Scientist: The target is a MarR-type helix-turn-helix protein from Bacilli, possibly just one domain of it, and the binder is a nanobody.

The target sequence is: MDLRKLSQLLYQIKIISQEGTALFEKKTGFSLTRYELLMFLSEHGECLQSQIQLEMKIDNAAISRHLKILEEKGYVIRKRNPENNREVFVLLSEKATKELAQCEKDHQNSNNSLCLSLSEKELIELTRLLDKLYQNTDE

The starting nanobody is: EVQLVESGGGLVQPGGSLTLSCAASGFTFSKYVMAWYRQAPGKKRELVAYINDRGDINYMKSVKGRFTISRDNAKNSVYLQMNSLRAEDTAVYYCAAKFNWFGLQYWGQGTLVTVSS

The predicted pose of the binder on its target:
């Protein structure tokens, strides 16, 4: 693959990401990053803020801003570890659990769904190819 | 193709111990997050433990102090040492692997652990 073809591919990914993120927020009411933060907590339970930052590849300032917004909206609870004041535990609130479940139900049931023009087979194949691309960039 | 093959499940008395193993192939093992999940009858599949590519480890609250996850990158294998087993640990245990949080997670077929007096 020559440099021009690689550049065109990466630019296409960039534009799709920008527009897809905006559409996701418009349709769901959640920023993509904050939605993924909530889903991380839903799956892992109570976590250290530093663990979330590491696993989701979010810089320290950004994670703090996102968690503050989520806390102010009542979606997460943050607790400083009394035995180590550098450690902040984060857990999902019951409000967030209910709203995430409703968001999923709305997506499945209505015209409010985010529809990609891809079949399920195509989505699985695209995700596999994106993982392969990531492996090259992380070397 | 990616393969994850679990072994070591079985029947054990409460208070007993078991070691689960997962042999992996079809990807660069050392770069992947490896995890154990479990699913008890009638319950949702839940994350038990993971170990990332840097060796950082996390456990669910109910198993911390009783279970130990480890990996051997030379053998492309991840292990779960389960001690002080309780009836509520009865489940099918699944090995899982993913490159990053937001990518596809690969699953093994599962191995049954039954803790029964």
């Amino acid at each position: 693959m020559d440099l021009r073809k690689l550049s065109q591919l990466l630019y296409q990914i960039k534009i799709i990401s920008q527009e897809g993120t905006a559409l996701f927020e418009k349709k769901t009411g959640f920023s993509l990053t904050r939605y993924e933060l909530l889903m991380f907590l839903s799956e892992h339970g109570e976590c250290l803020q530093s663990q979330i930052q590491l696993e989701m590849k979010i810089d320290n300032a950004a994670i703090s801003r996102h968690l503050k917004i989520l806390e102010e909206k009542g979606y997460v609870i943050r607790k400083r570890n009394p035995e180590n004041n550098r450690e902040v535990f984060v857990l999902l609130s019951e409000k967030a659990t209910k709203e995430l479940a409703q968001c999923e139900k709305d997506h499945q049931n209505s015209n409010n769904s985010l529809c990609l023009s891809l079949s399920e087979k195509e989505l699985i194949e695209l995700t596999r190819l994106l993982d392969k691309l990531y492996q090259n960039t992380d070397e | 193709e990616v393969q994850l093959v679990e072994s070591g499940g079985g029947l054990v008395q409460p208070g007993g111990s078991l070691t689960l193993s997962c042999a992996a192939s079809g990807f660069t093992f050392s770069k992947y997050v490896m995890a154990w999940y479990r699913q008890a009858p009638g319950k949702k599949r839940e994350l038990v433990a993971y170990i990332n590519d840097r060796g950082d480890i996390n456990y669910m609250k109910s198993v911390k102090g009783r279970f130990t996850i480890s990996r051997d990158n030379a053998k492309n294998s991840v292990y779960l040492q389960m001690n002080s087993l309780r009836a509520e640990d009865t489940a099918v245990y699944y090995c899982a692997a993913k490159f990053n949080w937001f990518g596809l997670q690969y699953w093994g077929q599962g191995t049954l652990v039954t803790v029964s007096s």

What is the site like?

Colleague: It is mostly helical, with charged, polar and hydrophobic side chains from two stretches of the target, Glu36 to Lys57 and Ile124 to Gln135. Numbering is sequential along each chain, without an antibody scheme. All structures and outcomes are computed, with each effect judged by a prediction model's interface score and nothing measured in a lab. Each step is compared with the best design so far, the reference.

Scientist: What happens with Gly103 to Lys, in the binder's CDR3?

Colleague: Computed binding goes down. Neither version is placed reliably on the target, so contacts cannot say why. The start remains the reference.

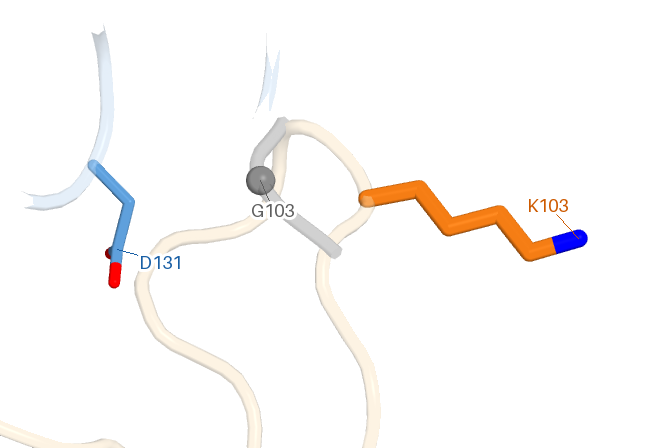
Gly103 to Lys with target Asp131; close-ups show the old side chain in gray, the new in orange and target residues in blue. These views use one predicted model apiece and draw its polar contacts as dashes; only those that persist from model to model count as bonds in the text.

Scientist: And Phe99 to Leu, in the same loop?

Colleague: That design is predicted to bind far more tightly and becomes the reference. The nanobody now has a well-defined position, with Leu99 against the target's Asp131, Tyr134 and Gln135. A smaller hydrophobic side chain may fit this helix better than a rigid ring.

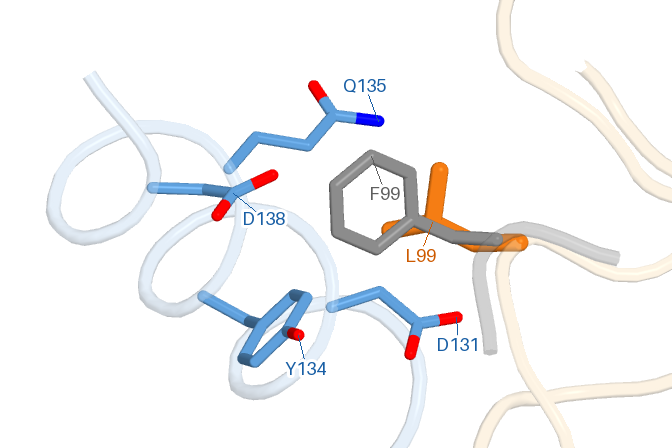
Phe99 to Leu, with target Asp131, Tyr134, Gln135 and Asp138.

Scientist: What about Phe102 to Asn, also in CDR3?

Colleague: The modelled interaction gets weaker. Phe102 rests against the target's Lys57 and Tyr134, whereas Asn only grazes Glu36 and Thr127. A short amide probably cannot replace the ring's broad nonpolar surface.

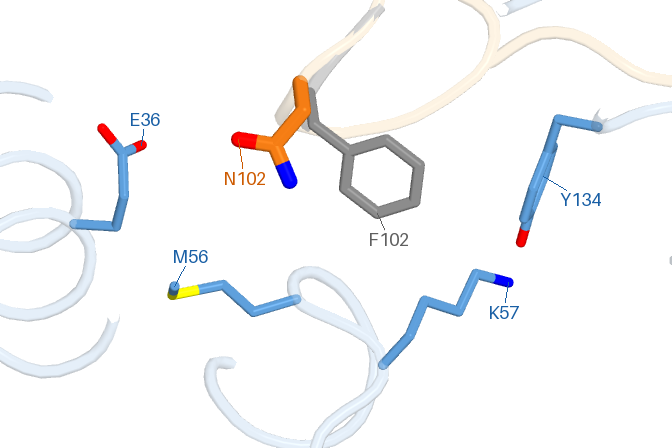
Phe102 to Asn, with target Glu36, Met56, Lys57 and Tyr134.

Scientist: In CDR2, how does Asp56 to Asn fare?

Colleague: Computed binding is about the same. Asp skims the target's Gln51 and Leu54, while neutral Asn settles against Leu54 without evident benefit. The reference keeps Asp56.

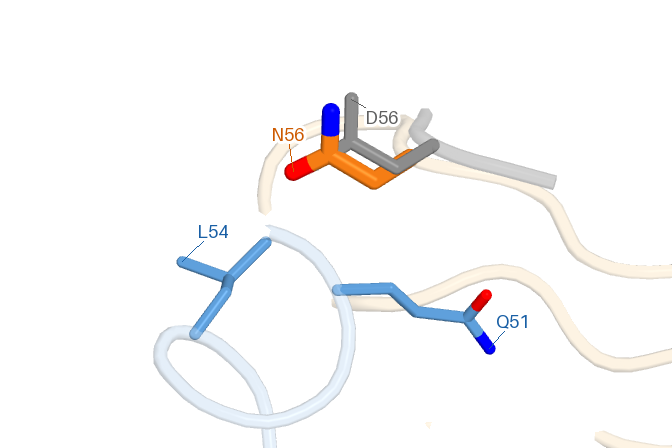
Asp56 to Asn, with target Gln51 and Leu54.

Scientist: What does Phe102 to Tyr do?

Colleague: It is expected to hurt. Close packing with the target's Lys57 and Tyr134 gives way to glancing contact with those two and Met56. The ring survives, so the added hydroxyl seems to be a poor fit.

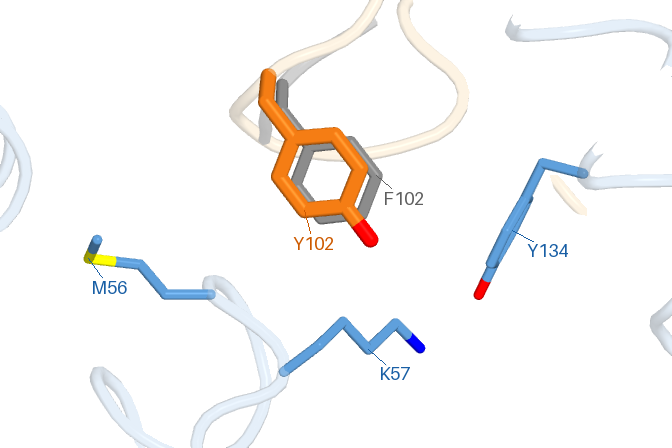
Phe102 to Tyr, with target Met56, Lys57 and Tyr134.

Scientist: And Tyr32 to Asn, in CDR1?

Colleague: Computed binding goes down sharply, and the nanobody's placement becomes uncertain. Tyr32 only brushes the target's Gln135, too little to explain the loss. Its ring may instead support the binding loops.

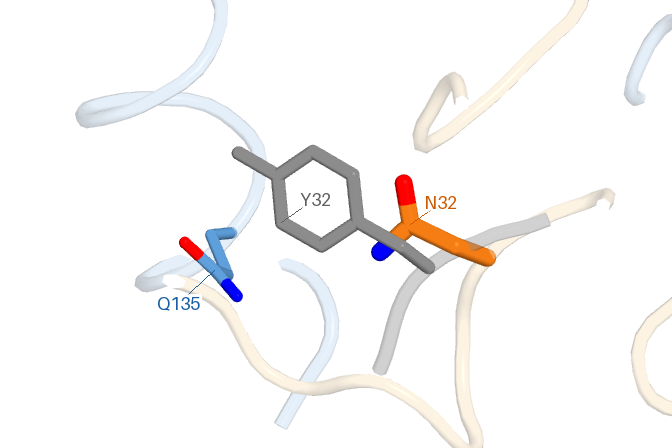
Tyr32 to Asn, with target Gln135.

Scientist: How about Phe102 to Leu?

Colleague: It is inferior by the score. Leu loses the packing with the target's Lys57 and Tyr134 and just reaches Thr127. The binder's Asn100 picks up contact with Tyr134, but apparently neither that nor leucine's hydrophobicity makes up for the ring.

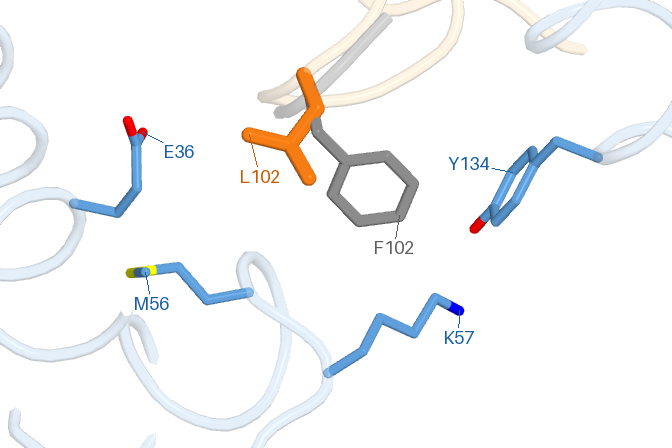
Phe102 to Leu, with target Glu36, Met56, Lys57 and Tyr134.

Scientist: What comes of Tyr32 to Leu?

Colleague: The design is predicted to bind more weakly. The light touch on the target's Gln135 disappears and Leu finds no lasting partner, although the binder's Asn100 again meets target Tyr134. Leu costs less than Asn, perhaps because it preserves some hydrophobic bulk.

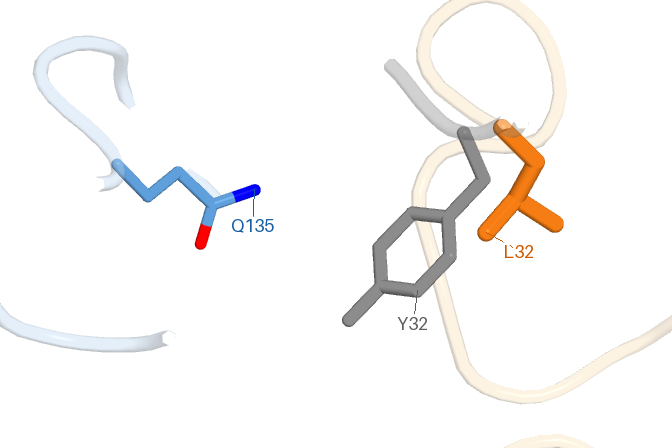
Tyr32 to Leu, with target Gln135.

Scientist: Back in CDR3, what about Leu99 to Glu?

Colleague: The modelled interaction weakens. Glu keeps contact with the target's Gln135 and hydrogen-bonds to it, but gives up Asp131 and Tyr134 and sits near negatively charged Asp138. Elsewhere, binder Arg54 gains a salt bridge to target Glu55, while binder Leu104 leaves target Ile124. Repulsion and lost packing plausibly outweigh the new bonds.

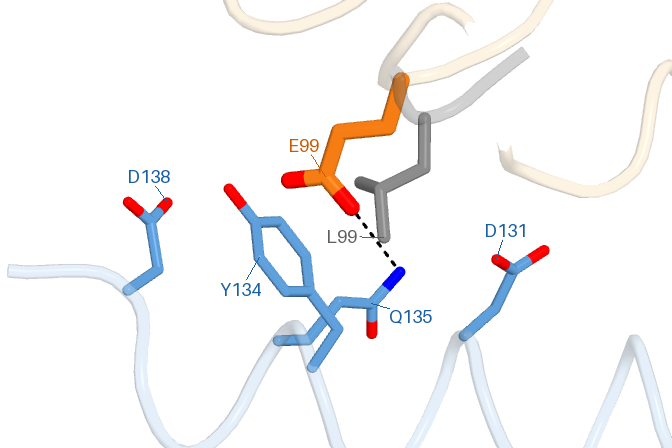
Leu99 to Glu, with target Asp131, Tyr134, Gln135 and Asp138.

Scientist: Suppose the edit is Gly103 to Asn?

Colleague: That is expected to hurt badly. Gly103 lies lightly against the target's Thr127 and Asp131, and with Asn there is no dependable arrangement of the complex. There may be little room for a side chain here.

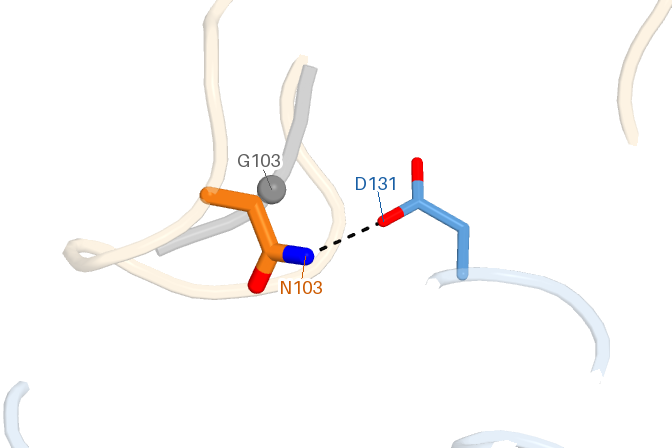
Gly103 to Asn, with target Asp131.

Scientist: And Tyr32 to Arg?

Colleague: It is far inferior by the score. With Arg replacing the ring that grazes target Gln135, the nanobody cannot be placed reliably. Asn, Leu and Arg all fall short, which suggests a structural role for tyrosine.

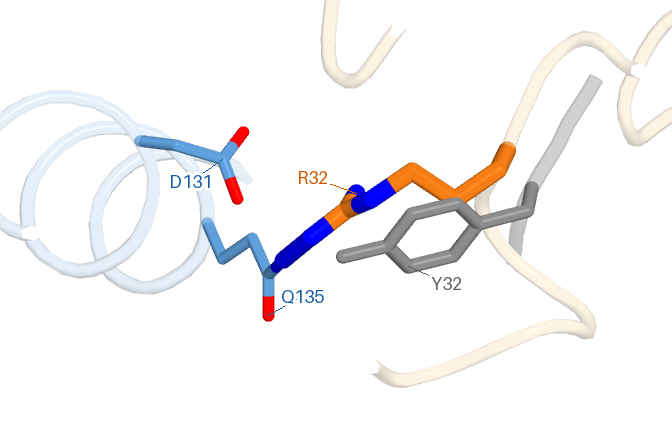
Tyr32 to Arg, with target Asp131 and Gln135.

Scientist: How does Gly103 to Ser compare?

Colleague: Computed binding hardly moves. Ser turns glycine's faint contact with target Asp131 into a hydrogen bond, which may just offset a cost in space or backbone freedom. Gly103 stays.

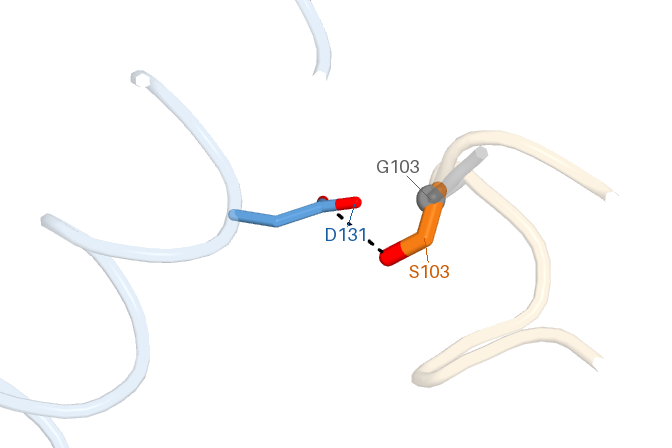
Gly103 to Ser, with target Asp131.

Scientist: What does Asp56 to Ile do in CDR2?

Colleague: The modelled interaction gets stronger, making this the reference. Ile presses against the target's Gln51, which Asp only skims. Packing also appears between binder Asn52 and target Glu55, and between binder Leu104 and target Arg128. Since Asn makes no real difference here, branched nonpolar bulk probably matters more than removing the charge.

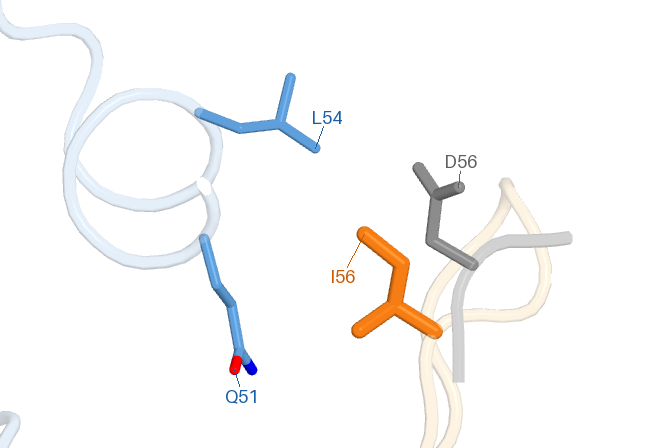
Asp56 to Ile, with target Gln51 and Leu54.

Scientist: With Ile56 in place, what does Gly103 to Asn give?

Colleague: It is predicted to bind much more weakly. Glycine's light contacts with target Thr127 and Asp131 again give way to an uncertain placement, so the CDR2 edit does not seem to ease this constraint.

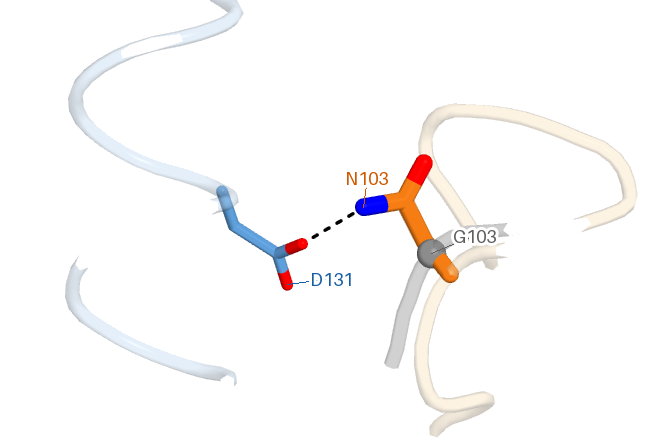
Gly103 to Asn, shown with target Asp131.

Scientist: And its neighbour, Leu104 to Phe?

Colleague: Computed binding goes down. Leu nestles against the target's Ile124, Thr127 and Arg128. Phe keeps the first two and the backbone hydrogen bond to target Asp131, but loses Arg128. A flat ring may follow this helix less closely.

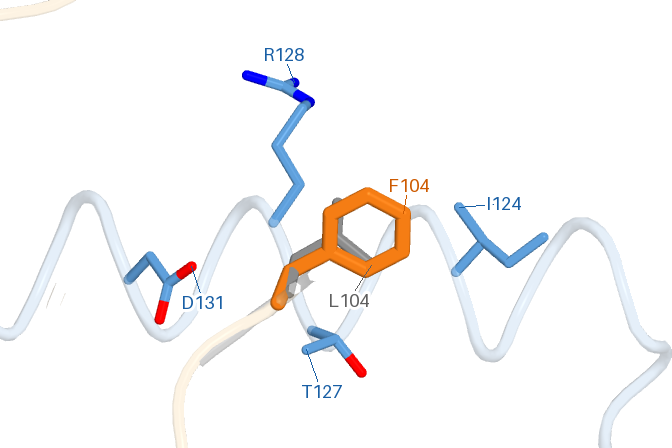
Leu104 to Phe, with target Ile124, Thr127, Arg128 and Asp131.

Scientist: What about Asn58 to Tyr, in CDR2?

Colleague: This step is expected to hurt. Asn hydrogen-bonds to the target's Gln51, while Tyr merely brushes Gln51 and Glu46. Binder Trp101 gains packing with target Glu43, but the lost bond probably counts for more.

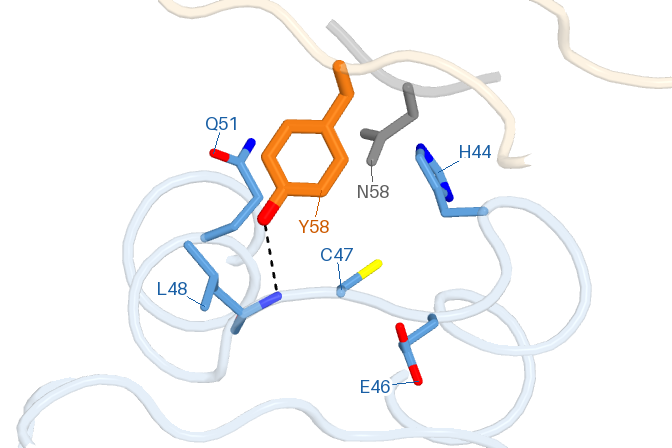
Asn58 to Tyr, with target His44, Glu46, Cys47, Leu48 and Gln51.

Scientist: How does Val33 to Asp fare, in CDR1?

Colleague: It is superior by the score and becomes the reference. Val has only marginal contact with the target's Glu55, and Asp puts a like charge near it, normally a penalty. Meanwhile, target His44 gains a hydrogen bond with binder Asn58 and loses packing with binder Trp101. The interface may shift favorably, but the contacts do not clearly explain the gain.

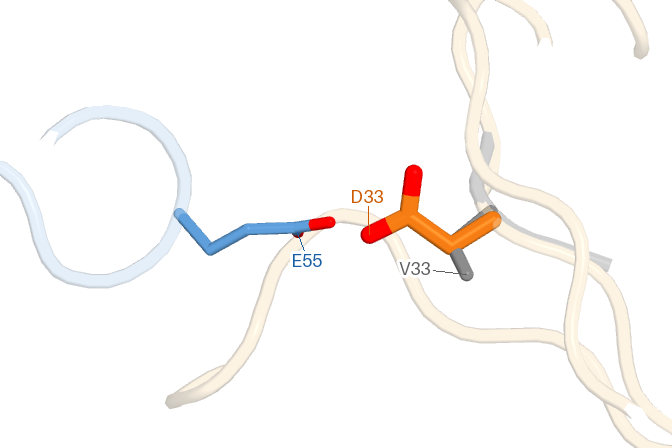
Val33 to Asp, with target Glu55.

Scientist: Which design ranks highest overall?

Colleague: The one carrying Phe99 to Leu, Asp56 to Ile and Val33 to Asp. It is predicted to bind far more tightly than the start, with a confidently modelled interface.

Its sequence is: EVQLVESGGGLVQPGGSLTLSCAASGFTFSKYDMAWYRQAPGKKRELVAYINDRGIINYMKSVKGRFTISRDNAKNSVYLQMNSLRAEDTAVYYCAAKLNWFGLQYWGQGTLVTVSS

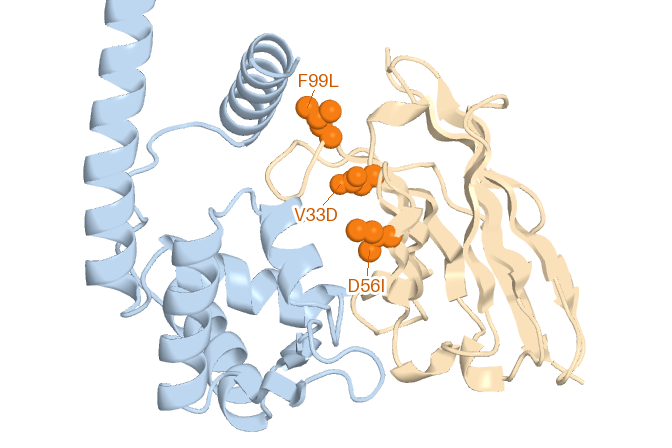
The whole final complex, with the target in pale blue, the binder in pale orange and side chains that differ from the start as orange spheres.

Scientist: So what does this target want from a binder?

Colleague: The predictions favor closely fitting hydrophobic side chains in CDR3. Leu99 lies against the target's Asp131 and Gln135, Phe102 against Lys57 and Tyr134, and Leu104 against Ile124, Thr127 and Arg128, with its backbone hydrogen-bonded to Asp131. In CDR2, they favor branched, nonpolar Ile56 on target Gln51 and the small amide of Asn58 hydrogen-bonding to target His44 and Gln51. In CDR1 they prefer Tyr32 and Asp33, possibly for indirect reasons.

Other binder residues share the interface, though no edit tests them. Trp101 hydrogen-bonds to target Glu36 and covers Met39, Phe40 and Glu43. Tyr50 and Asn52 hydrogen-bond to target Glu55, Arg54 leans on target Leu54, and framework Tyr37 and Leu47 meet target Glu43.

On the binder, the predictions argue against Phe or Glu at 99, Asn, Leu or Tyr at 102, Phe at 104, Tyr at 58, and Asn, Leu or Arg at 32. At 103 they favor staying small, with Gly or Ser rather than Asn or Lys.